The binder covers a helical surface on the target, one rich in aromatic side chains and dotted with positive charge. A tryptophan and a tyrosine sit among lysines and an arginine in one patch. A second patch gathers a phenylalanine, another tyrosine, a methionine and an isoleucine, with asparagines and a serine close by. What should a small helical protein place against such a surface? The target is a HipA family toxin of a type II toxin-antitoxin system, from Caudoviricetes, and the chain shown may be only one of its domains. The structures and every effect reported here are computed, resting on how a structure prediction model scores the interface, and none is measured.

Target sequence: MLEHNWKYERYKDEYLGKSHKFLENELNYYTKKLDKLQHKLEINRKNMTYINKYFNRMSERKYLWKINAIEEILNEYNSKYKLGSVL

Starting binder sequence: PPSPASRAAQRRREERILLGIKRRGEDFLAESQEQLREAEALFDRVARSGGPGSAARLAELADQIAQLELEIATIRVLIRLIDASLREVRA

Co-folded model of the target and the binder:
């Protein structure tokens, strides 16, 4: 759904090498920010100025890219633990 | 009808709102400009290295660079509109 592009790759690169705990904290933070922003966009859709809407959409895309990148990295960490334990 | 003090308070609130939106735009502008510099640097490295698949990679990077340039231009226009609104509020 969300377009894979240059900005996604840059956000992913920022999170590579971070600890599991750091990534979980970041995931929680941006998940909460996204939920709050999407609620704001829903209840204020007709009352928001064009410029404000434009920057809110930029924030929404940024939060989604960060969340998706963190989840991808965490999935890789969890897969490594499973393989190490079995083998 | 609102008092002169209430109208002055409304104008100050409008000014603060516009300045806040402008700062958001400036932050996004700086981020996009940094990303553009990074994309341009990668483009140059791929161009110098050459090799198989480099033409396709360069085309992808050129498209990303064009998207960043359009985004930067758009943000600059929006900041100019905010500045015009600020001049009206302050007039």
């Amino acid at each position: 759904m969300l377009e894979h592009n240059w900005k996604y790759e840059r956000y992913k690169d920022e999170y590579l090498g971070k600890s599991h705990k750091f990534l979980e904290n970041e995931l929680n933070y941006y998940t909460k920010k996204l939920d709050k922003l999407q609620h704001k966009l829903e209840i204020n859709r007709k009352n928001m100025t064009y410029i404000n809407k434009y920057f809110n959409r930029m924030s929404e895309r940024k939060y989604l890219w960060k969340i998706n990148a963190i989840e991808e990295i965490l999935n890789e960490y969890n897969s490594k633990y499973k393989l190490g334990s079995v083998l | 009808p609102p008092s002169p003090a209430s109208r002055a308070a409304q104008r100050r609130r409008e000014e603060r709102i516009l300045l806040g939106i402008k700062r958001r735009g400036e932050d996004f502008l700086a981020e996009s400009q940094e990303q553009l510099r990074e994309a341009e640097a990668l483009f140059d490295r791929v161009a110098r290295s050459g090799g198989p698949g480099s033409a396709a990679r360069l085309a992808e990077l050129a498209d990303q660079i064009a998207q960043l340039e359009l985004e930067i231009a758009t943000i600059r226009v929006l900041i100019r509109l905010i500045d015009a609104s600020l001049r009206e509020v302050r007039a």

Two binder helices do the work. In the starting model, helix 1 sends Ile21, Arg24 and Phe28 toward the target's Phe55, and Glu31 and Glu38 toward its Lys62 and Arg10. Helix 2 sets Leu61 and Gln64 against the target's Trp6, Glu71 beside Lys7 and Met58, and Leu78 among Tyr50, Ile51, Tyr54 and Phe55. This design is the first incumbent, and each variant changes one residue of whichever design is the incumbent at that point.

Begin on helix 1 with the mutation Arg24 to Lys. Both side chains are long and positively charged, so does the swap matter?

Prediction: yes, predicted affinity is higher, and Lys24 joins the incumbent. Arg24 hydrogen-bonds to the target's Asn52, Asn56, Ser59 and the backbone of Phe55, while also lying against the Phe55 ring. Lys24 keeps only the Phe55 contact and the bond to Asn56. Elsewhere, the binder's Leu81 gains contact with Ile51, while Phe28 loses Phe55 and Leu78 loses Tyr50. On balance contacts are lost, so they don't explain the gain.

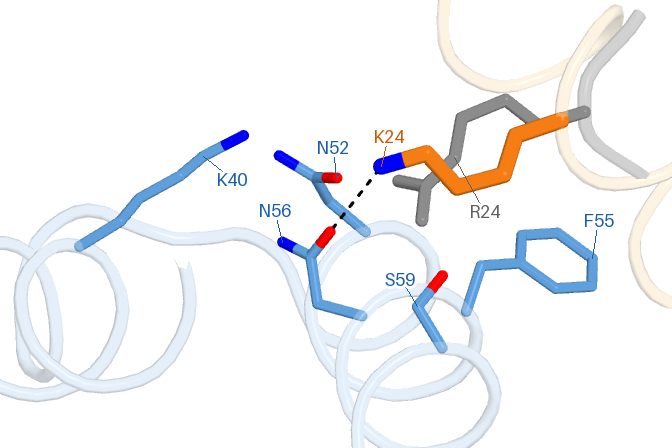
Close-up of Arg24 to Lys, with the old side chain in gray, the new one in orange and the target's Lys40, Asn52, Phe55, Asn56 and Ser59 in blue. Each close-up shows one of several predicted models, with close polar atoms joined by dashes; a bond that most other predictions lack is treated as absent in the text.

Turn to helix 2 and the mutation Leu61 to Ile. What happens when a greasy side chain keeps its size but branches closer to the backbone?

Prediction: affinity is expected to stay about the same, so the incumbent keeps Leu61. Leu61 rests on the target's Trp6, and Ile61 has no steady contact with the target. Leu68, further along the same helix, now reaches Trp6 instead, which may be why the loss costs so little.

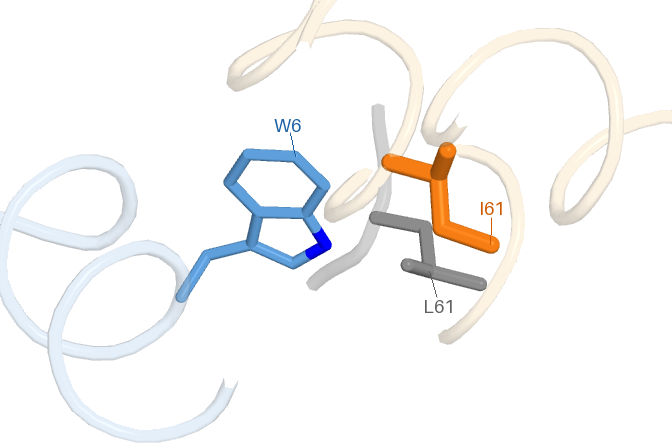
Close-up of Leu61 to Ile, with the target's Trp6.

Next comes Val46 to Thr, near the far end of helix 1. Does a touch of polarity help or hurt here?

Prediction: neither, as the variant is about as likely to bind as the incumbent, by the model, and Val46 stays. Neither side chain has a steady contact with the target. A residue this far from the interface probably has little direct say in binding.

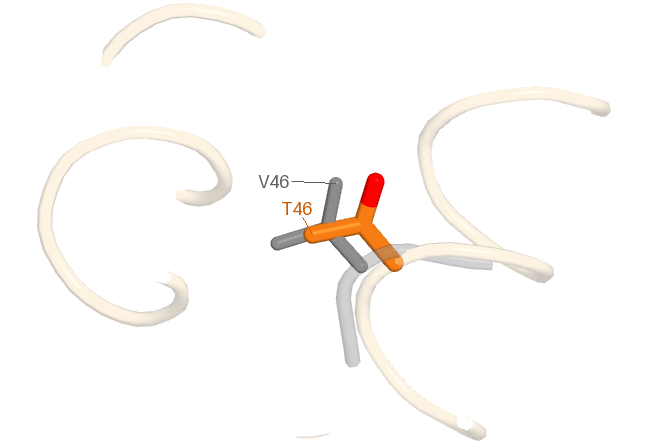
Close-up of Val46 to Thr, where no target residue is close enough to be drawn.

Back at position 61, consider Leu61 to Met. Would a longer, more flexible side chain do more than the branched one?

Prediction: predicted affinity is essentially unchanged, and Leu61 remains. Met61, like Ile61, loses the steady contact with the target's Trp6, and this time no other residue is seen to take it up. Two replacements that end level suggest that the contact made by Leu61 carries little weight.

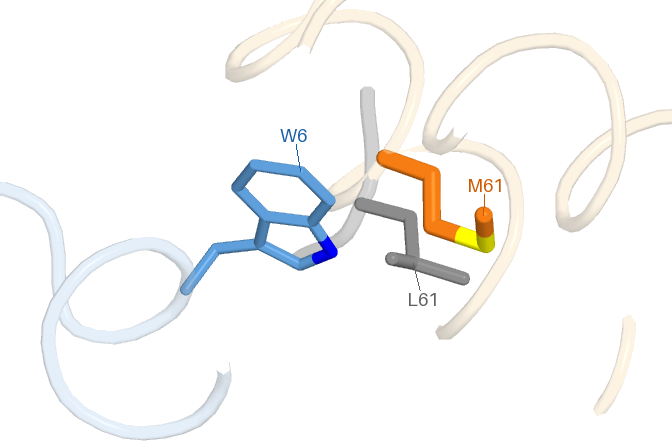
Close-up of Leu61 to Met, with the target's Trp6.

Now the start of the contact surface on helix 1, with Ile21 to Val. Is one carbon fewer enough to notice?

Prediction: no clear change in affinity is expected, and the incumbent keeps Ile21. Ile21 touches the target's Asn52 and Phe55. Val21 touches both as well, and also meets Ile51. The two side chains are alike in shape and greasiness, which probably accounts for the tie.

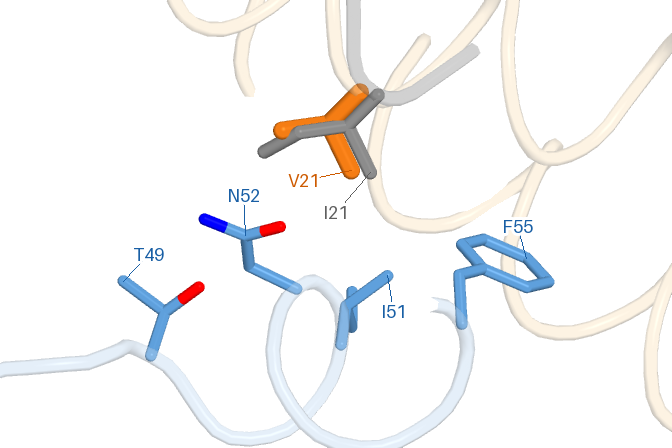
Close-up of Ile21 to Val, with the target's Thr49, Ile51, Asn52 and Phe55.

On helix 2, take Glu71 to Asp. The negative charge stays and the side chain shortens, so is charge all that counts?

Prediction: apparently not, since predicted affinity is lower and Glu71 stays. Glu71 forms a salt bridge with the target's Lys7 and also lies against Met58. Asp71 keeps the salt bridge but loses Met58. The shorter side chain probably can't serve both neighbors at once.

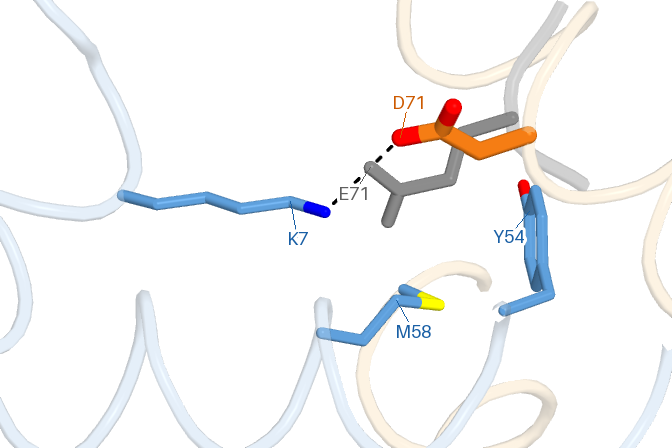
Close-up of Glu71 to Asp, with the target's Lys7, Tyr54 and Met58.

Return to position 24 for Lys24 to Tyr. What does an aromatic ring do beside Phe55 and the asparagines?

Prediction: the variant is neither more nor less likely to bind, by the model, and Lys24 holds its place. Lys24 touches Phe55 and hydrogen-bonds to Asn56. Tyr24 keeps both and adds bonds to Ser59 and the backbone of Phe55, while Leu81 lets go of Ile51. The longer list of contacts brings no predicted gain, and the lost Leu81 contact may offset part of it.

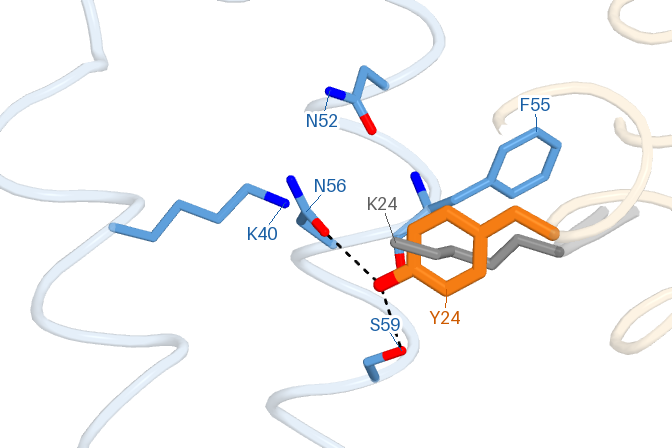
Close-up of Lys24 to Tyr, with the target's Lys40, Asn52, Phe55, Asn56 and Ser59.

Further along helix 1, consider Glu38 to Gln. The shape is nearly the same and the charge is gone, so does the target notice?

Prediction: hardly, as affinity is expected to be about the same, and Glu38 stays. Glu38 makes a salt bridge with the target's Arg10. Gln38 replaces it with a hydrogen bond to Arg10 and also leans on Trp6, while the binder's Glu31 comes to rest on Tyr11. A polar group that still reaches Arg10 may be enough here.

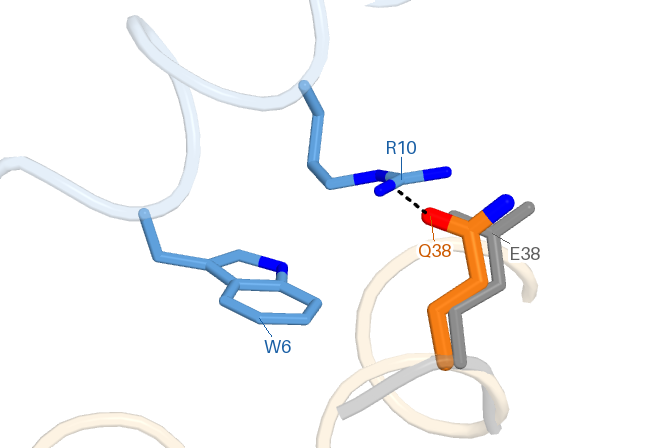
Close-up of Glu38 to Gln, with the target's Trp6 and Arg10.

One turn back on helix 1 is the mutation Gln35 to Met. Should this spot be polar or greasy?

Prediction: greasy, as the variant is more likely to bind, by the model, and Met35 enters the incumbent. Gln35 touches only the target's Lys7. Met35 covers Trp6, Lys7 and Tyr11 together. Around it, Glu31 now meets Tyr11 and Leu68 meets Trp6, though Ala39 loses Trp6. A flexible, greasy side chain plausibly suits a patch with two aromatic rings.

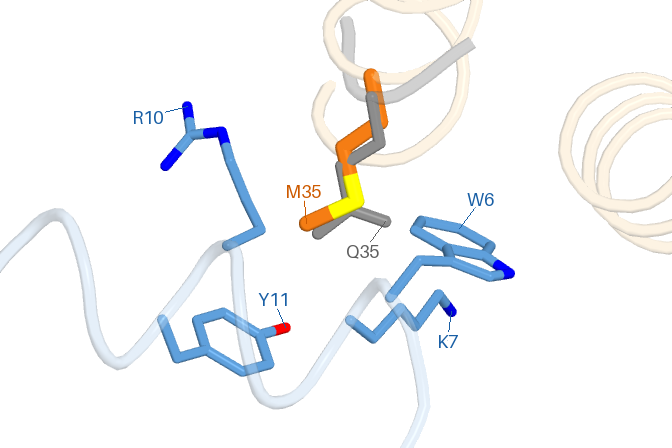
Close-up of Gln35 to Met, with the target's Trp6, Lys7, Arg10 and Tyr11.

If methionine can fill one spot on helix 1, what about another? The mutation is Gly25 to Met, at a residue with no side chain.

Prediction: affinity is expected to be reduced, and by a large margin, so Gly25 stays. Gly25 only grazes the target's Phe55, whereas Met25 presses on Phe55 and Met58. New contacts appear elsewhere too: Phe28 to Phe55, a hydrogen bond from Ser32 to Lys7, and one from the backbone of Met35 to Trp6. Against these, Ile21 loses both Asn52 and Phe55. The added bulk probably displaces its neighbor, though the contacts alone don't account for so large a drop.

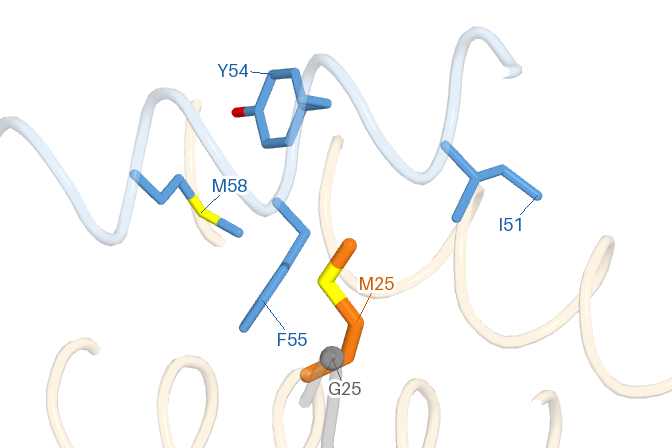
Close-up of Gly25 to Met, with the target's Ile51, Tyr54, Phe55 and Met58.

At position 71, try the opposite of shortening with Glu71 to Trp. Can a large aromatic side chain stand in for a charged one?

Prediction: no, predicted affinity is far lower, and the incumbent keeps Glu71. The salt bridge with the target's Lys7 and the contact with Met58 both disappear. Trp71 merely lies against Lys7, and a new contact between Ala39 and Trp6 doesn't make up for it. Losing a negative charge beside a lysine is a likely part of the cost.

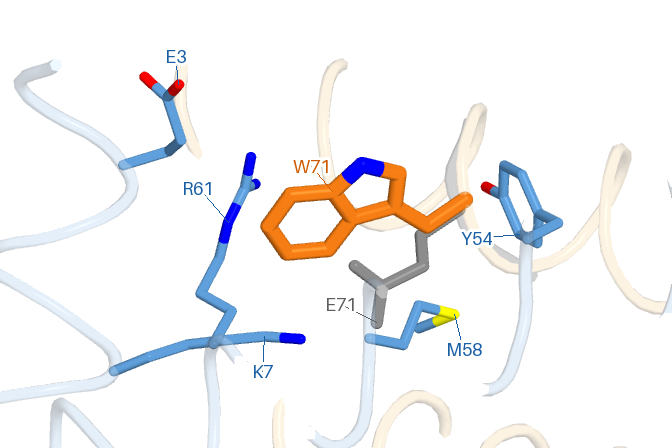
Close-up of Glu71 to Trp, with the target's Glu3, Lys7, Tyr54, Met58 and Arg61.

Now the middle of helix 1, and Phe28 to Ile. Does this position need its ring?

Prediction: it seems not, because predicted affinity is about level, and Phe28 stays. Phe28 touches the target's Met58 and Ser59, while Ile28 touches Phe55 and Met58. Nearby, Lys24 gains a hydrogen bond to Asn52, Glu31 rests on Lys62 rather than Tyr11, and Gln67 bonds to Trp6. One greasy side chain may simply be standing in for another.

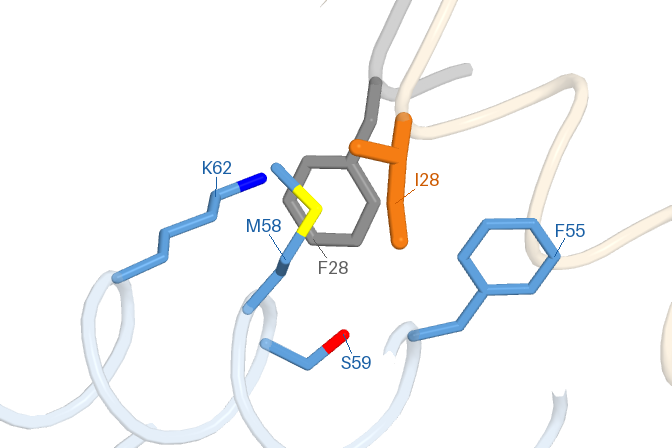
Close-up of Phe28 to Ile, with the target's Phe55, Met58, Ser59 and Lys62.

Glu71 to Asp comes up again, this time with Met35 in the incumbent. Does the new background change the answer?

Prediction: it doesn't, as the variant is again less likely to bind, by the model, and Glu71 remains. Asp71 once more holds the salt bridge with the target's Lys7 and gives up Met58. Here Ala39, Leu42 and Leu61 all gain contact with Trp6, while Met35 loses it. The same local loss goes with the same result, which supports the idea that length matters at this position.

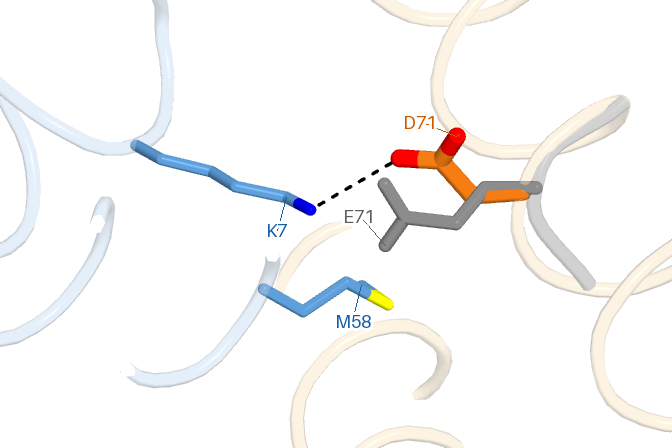
Close-up of Glu71 to Asp in the design carrying Met35, with the target's Lys7 and Met58.

Position 28 has taken a ring and a branched chain. What of a ring that can also hydrogen-bond, in Phe28 to His?

Prediction: affinity is expected to be enhanced, and His28 joins the incumbent. Phe28 touches Met58 and Ser59. His28 touches both, adds Phe55, and hydrogen-bonds to Ser59 and to the backbone of Phe55. The shifts at Lys24, Glu31 and Gln67 match those seen with Ile28, which brings no gain, so they are unlikely to be the whole reason. The new hydrogen bonds are the likelier one.

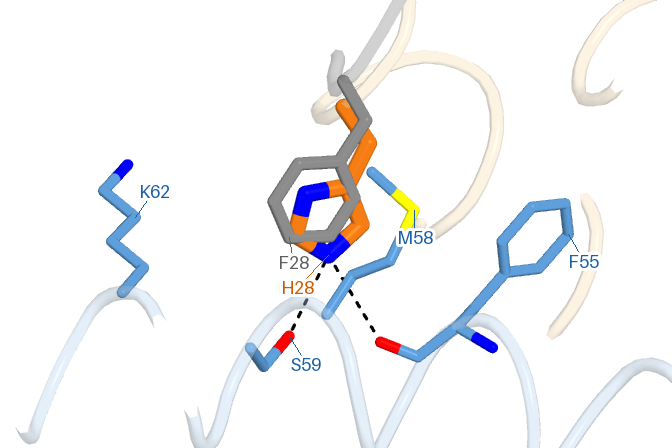
Close-up of Phe28 to His, with the target's Phe55, Met58, Ser59 and Lys62.

If polarity can pay at position 28, can it pay at position 21? The mutation is Ile21 to Thr.

Prediction: it makes no clear difference, with affinity expected to be about the same, and Ile21 stays. Both side chains touch the target's Ile51, Asn52 and Phe55. The one loss is the hydrogen bond from Lys24 to Asn52. With its own contacts intact, position 21 seems tolerant of a small polar group.

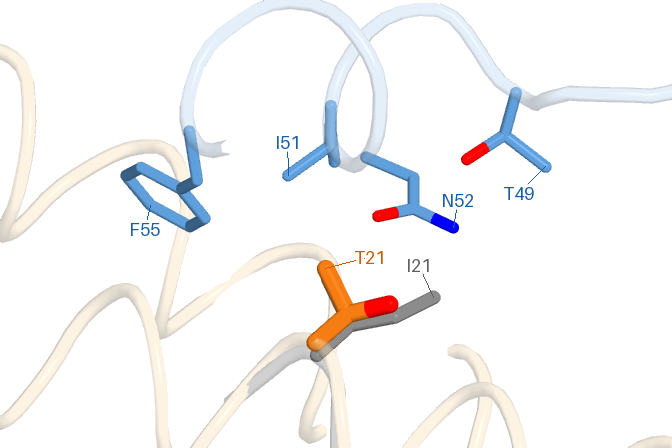
Close-up of Ile21 to Thr, with the target's Thr49, Ile51, Asn52 and Phe55.

Finally, on helix 2, consider Gln67 to Glu. With lysine and arginine nearby on the target, does an extra negative charge count?

Prediction: not visibly, since the variant is about as likely to bind as the incumbent, by the model, and Gln67 is kept. Gln67 hydrogen-bonds to Trp6, and Glu67 does the same while also lying against it. Meanwhile Glu31 loses Tyr11. The shared bond to Trp6 may be why the two come out level.

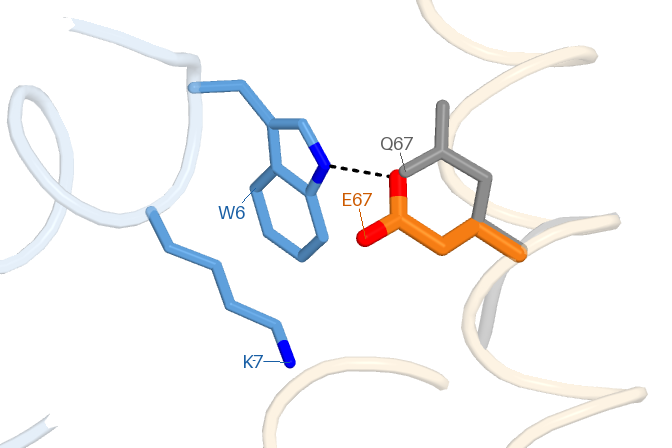
Close-up of Gln67 to Glu, with the target's Trp6 and Lys7.

Which design stands at the end? It is the incumbent with Lys24, His28 and Met35, and its predicted affinity is far higher than that of the starting design. Whether it binds in reality is unknown.

Final binder sequence: PPSPASRAAQRRREERILLGIKRKGEDHLAESQEMLREAEALFDRVARSGGPGSAARLAELADQIAQLELEIATIRVLIRLIDASLREVRA

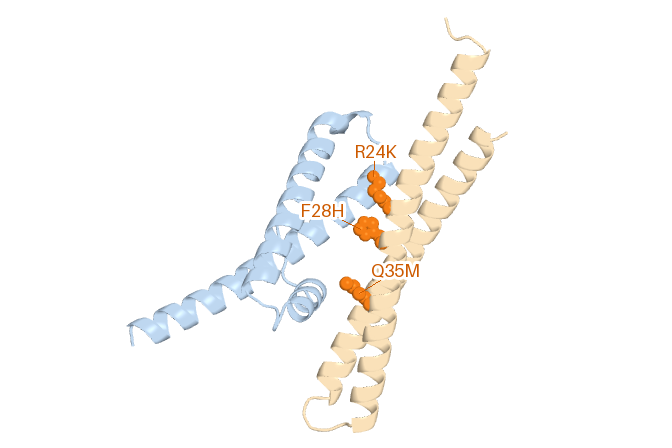
The whole final complex, with the target in pale blue, the binder in pale orange and the side chains that differ from the start as orange spheres.

So what does this target want from a binder, as far as the predictions can say? Around Trp6 and Tyr11 they favor a flexible, greasy side chain, as Met35 shows against Gln35. Beside Lys7 and Met58 they favor glutamate at position 71, long enough to pair with the lysine and still reach the methionine. Aspartate is worse there in both backgrounds, and tryptophan far worse. Against Phe55, Met58 and Ser59, position 28 does best with a ring that also hydrogen-bonds, since histidine beats phenylalanine while isoleucine only matches it.

Position 24 is less clear. Lysine is favored over arginine and tyrosine equals lysine, so neither positive charge nor the number of hydrogen bonds settles the matter. Other positions are forgiving: 21 accepts isoleucine, valine or threonine, 61 accepts leucine, isoleucine or methionine, 38 and 67 each accept glutamate or glutamine, and 46 lies away from the contacts. The predictions also warn against bulk at Gly25, although methionine is the only replacement tried there. The broader lesson is that adding contacts is not enough: Met25 and Tyr24 both gain some, and neither raises predicted affinity.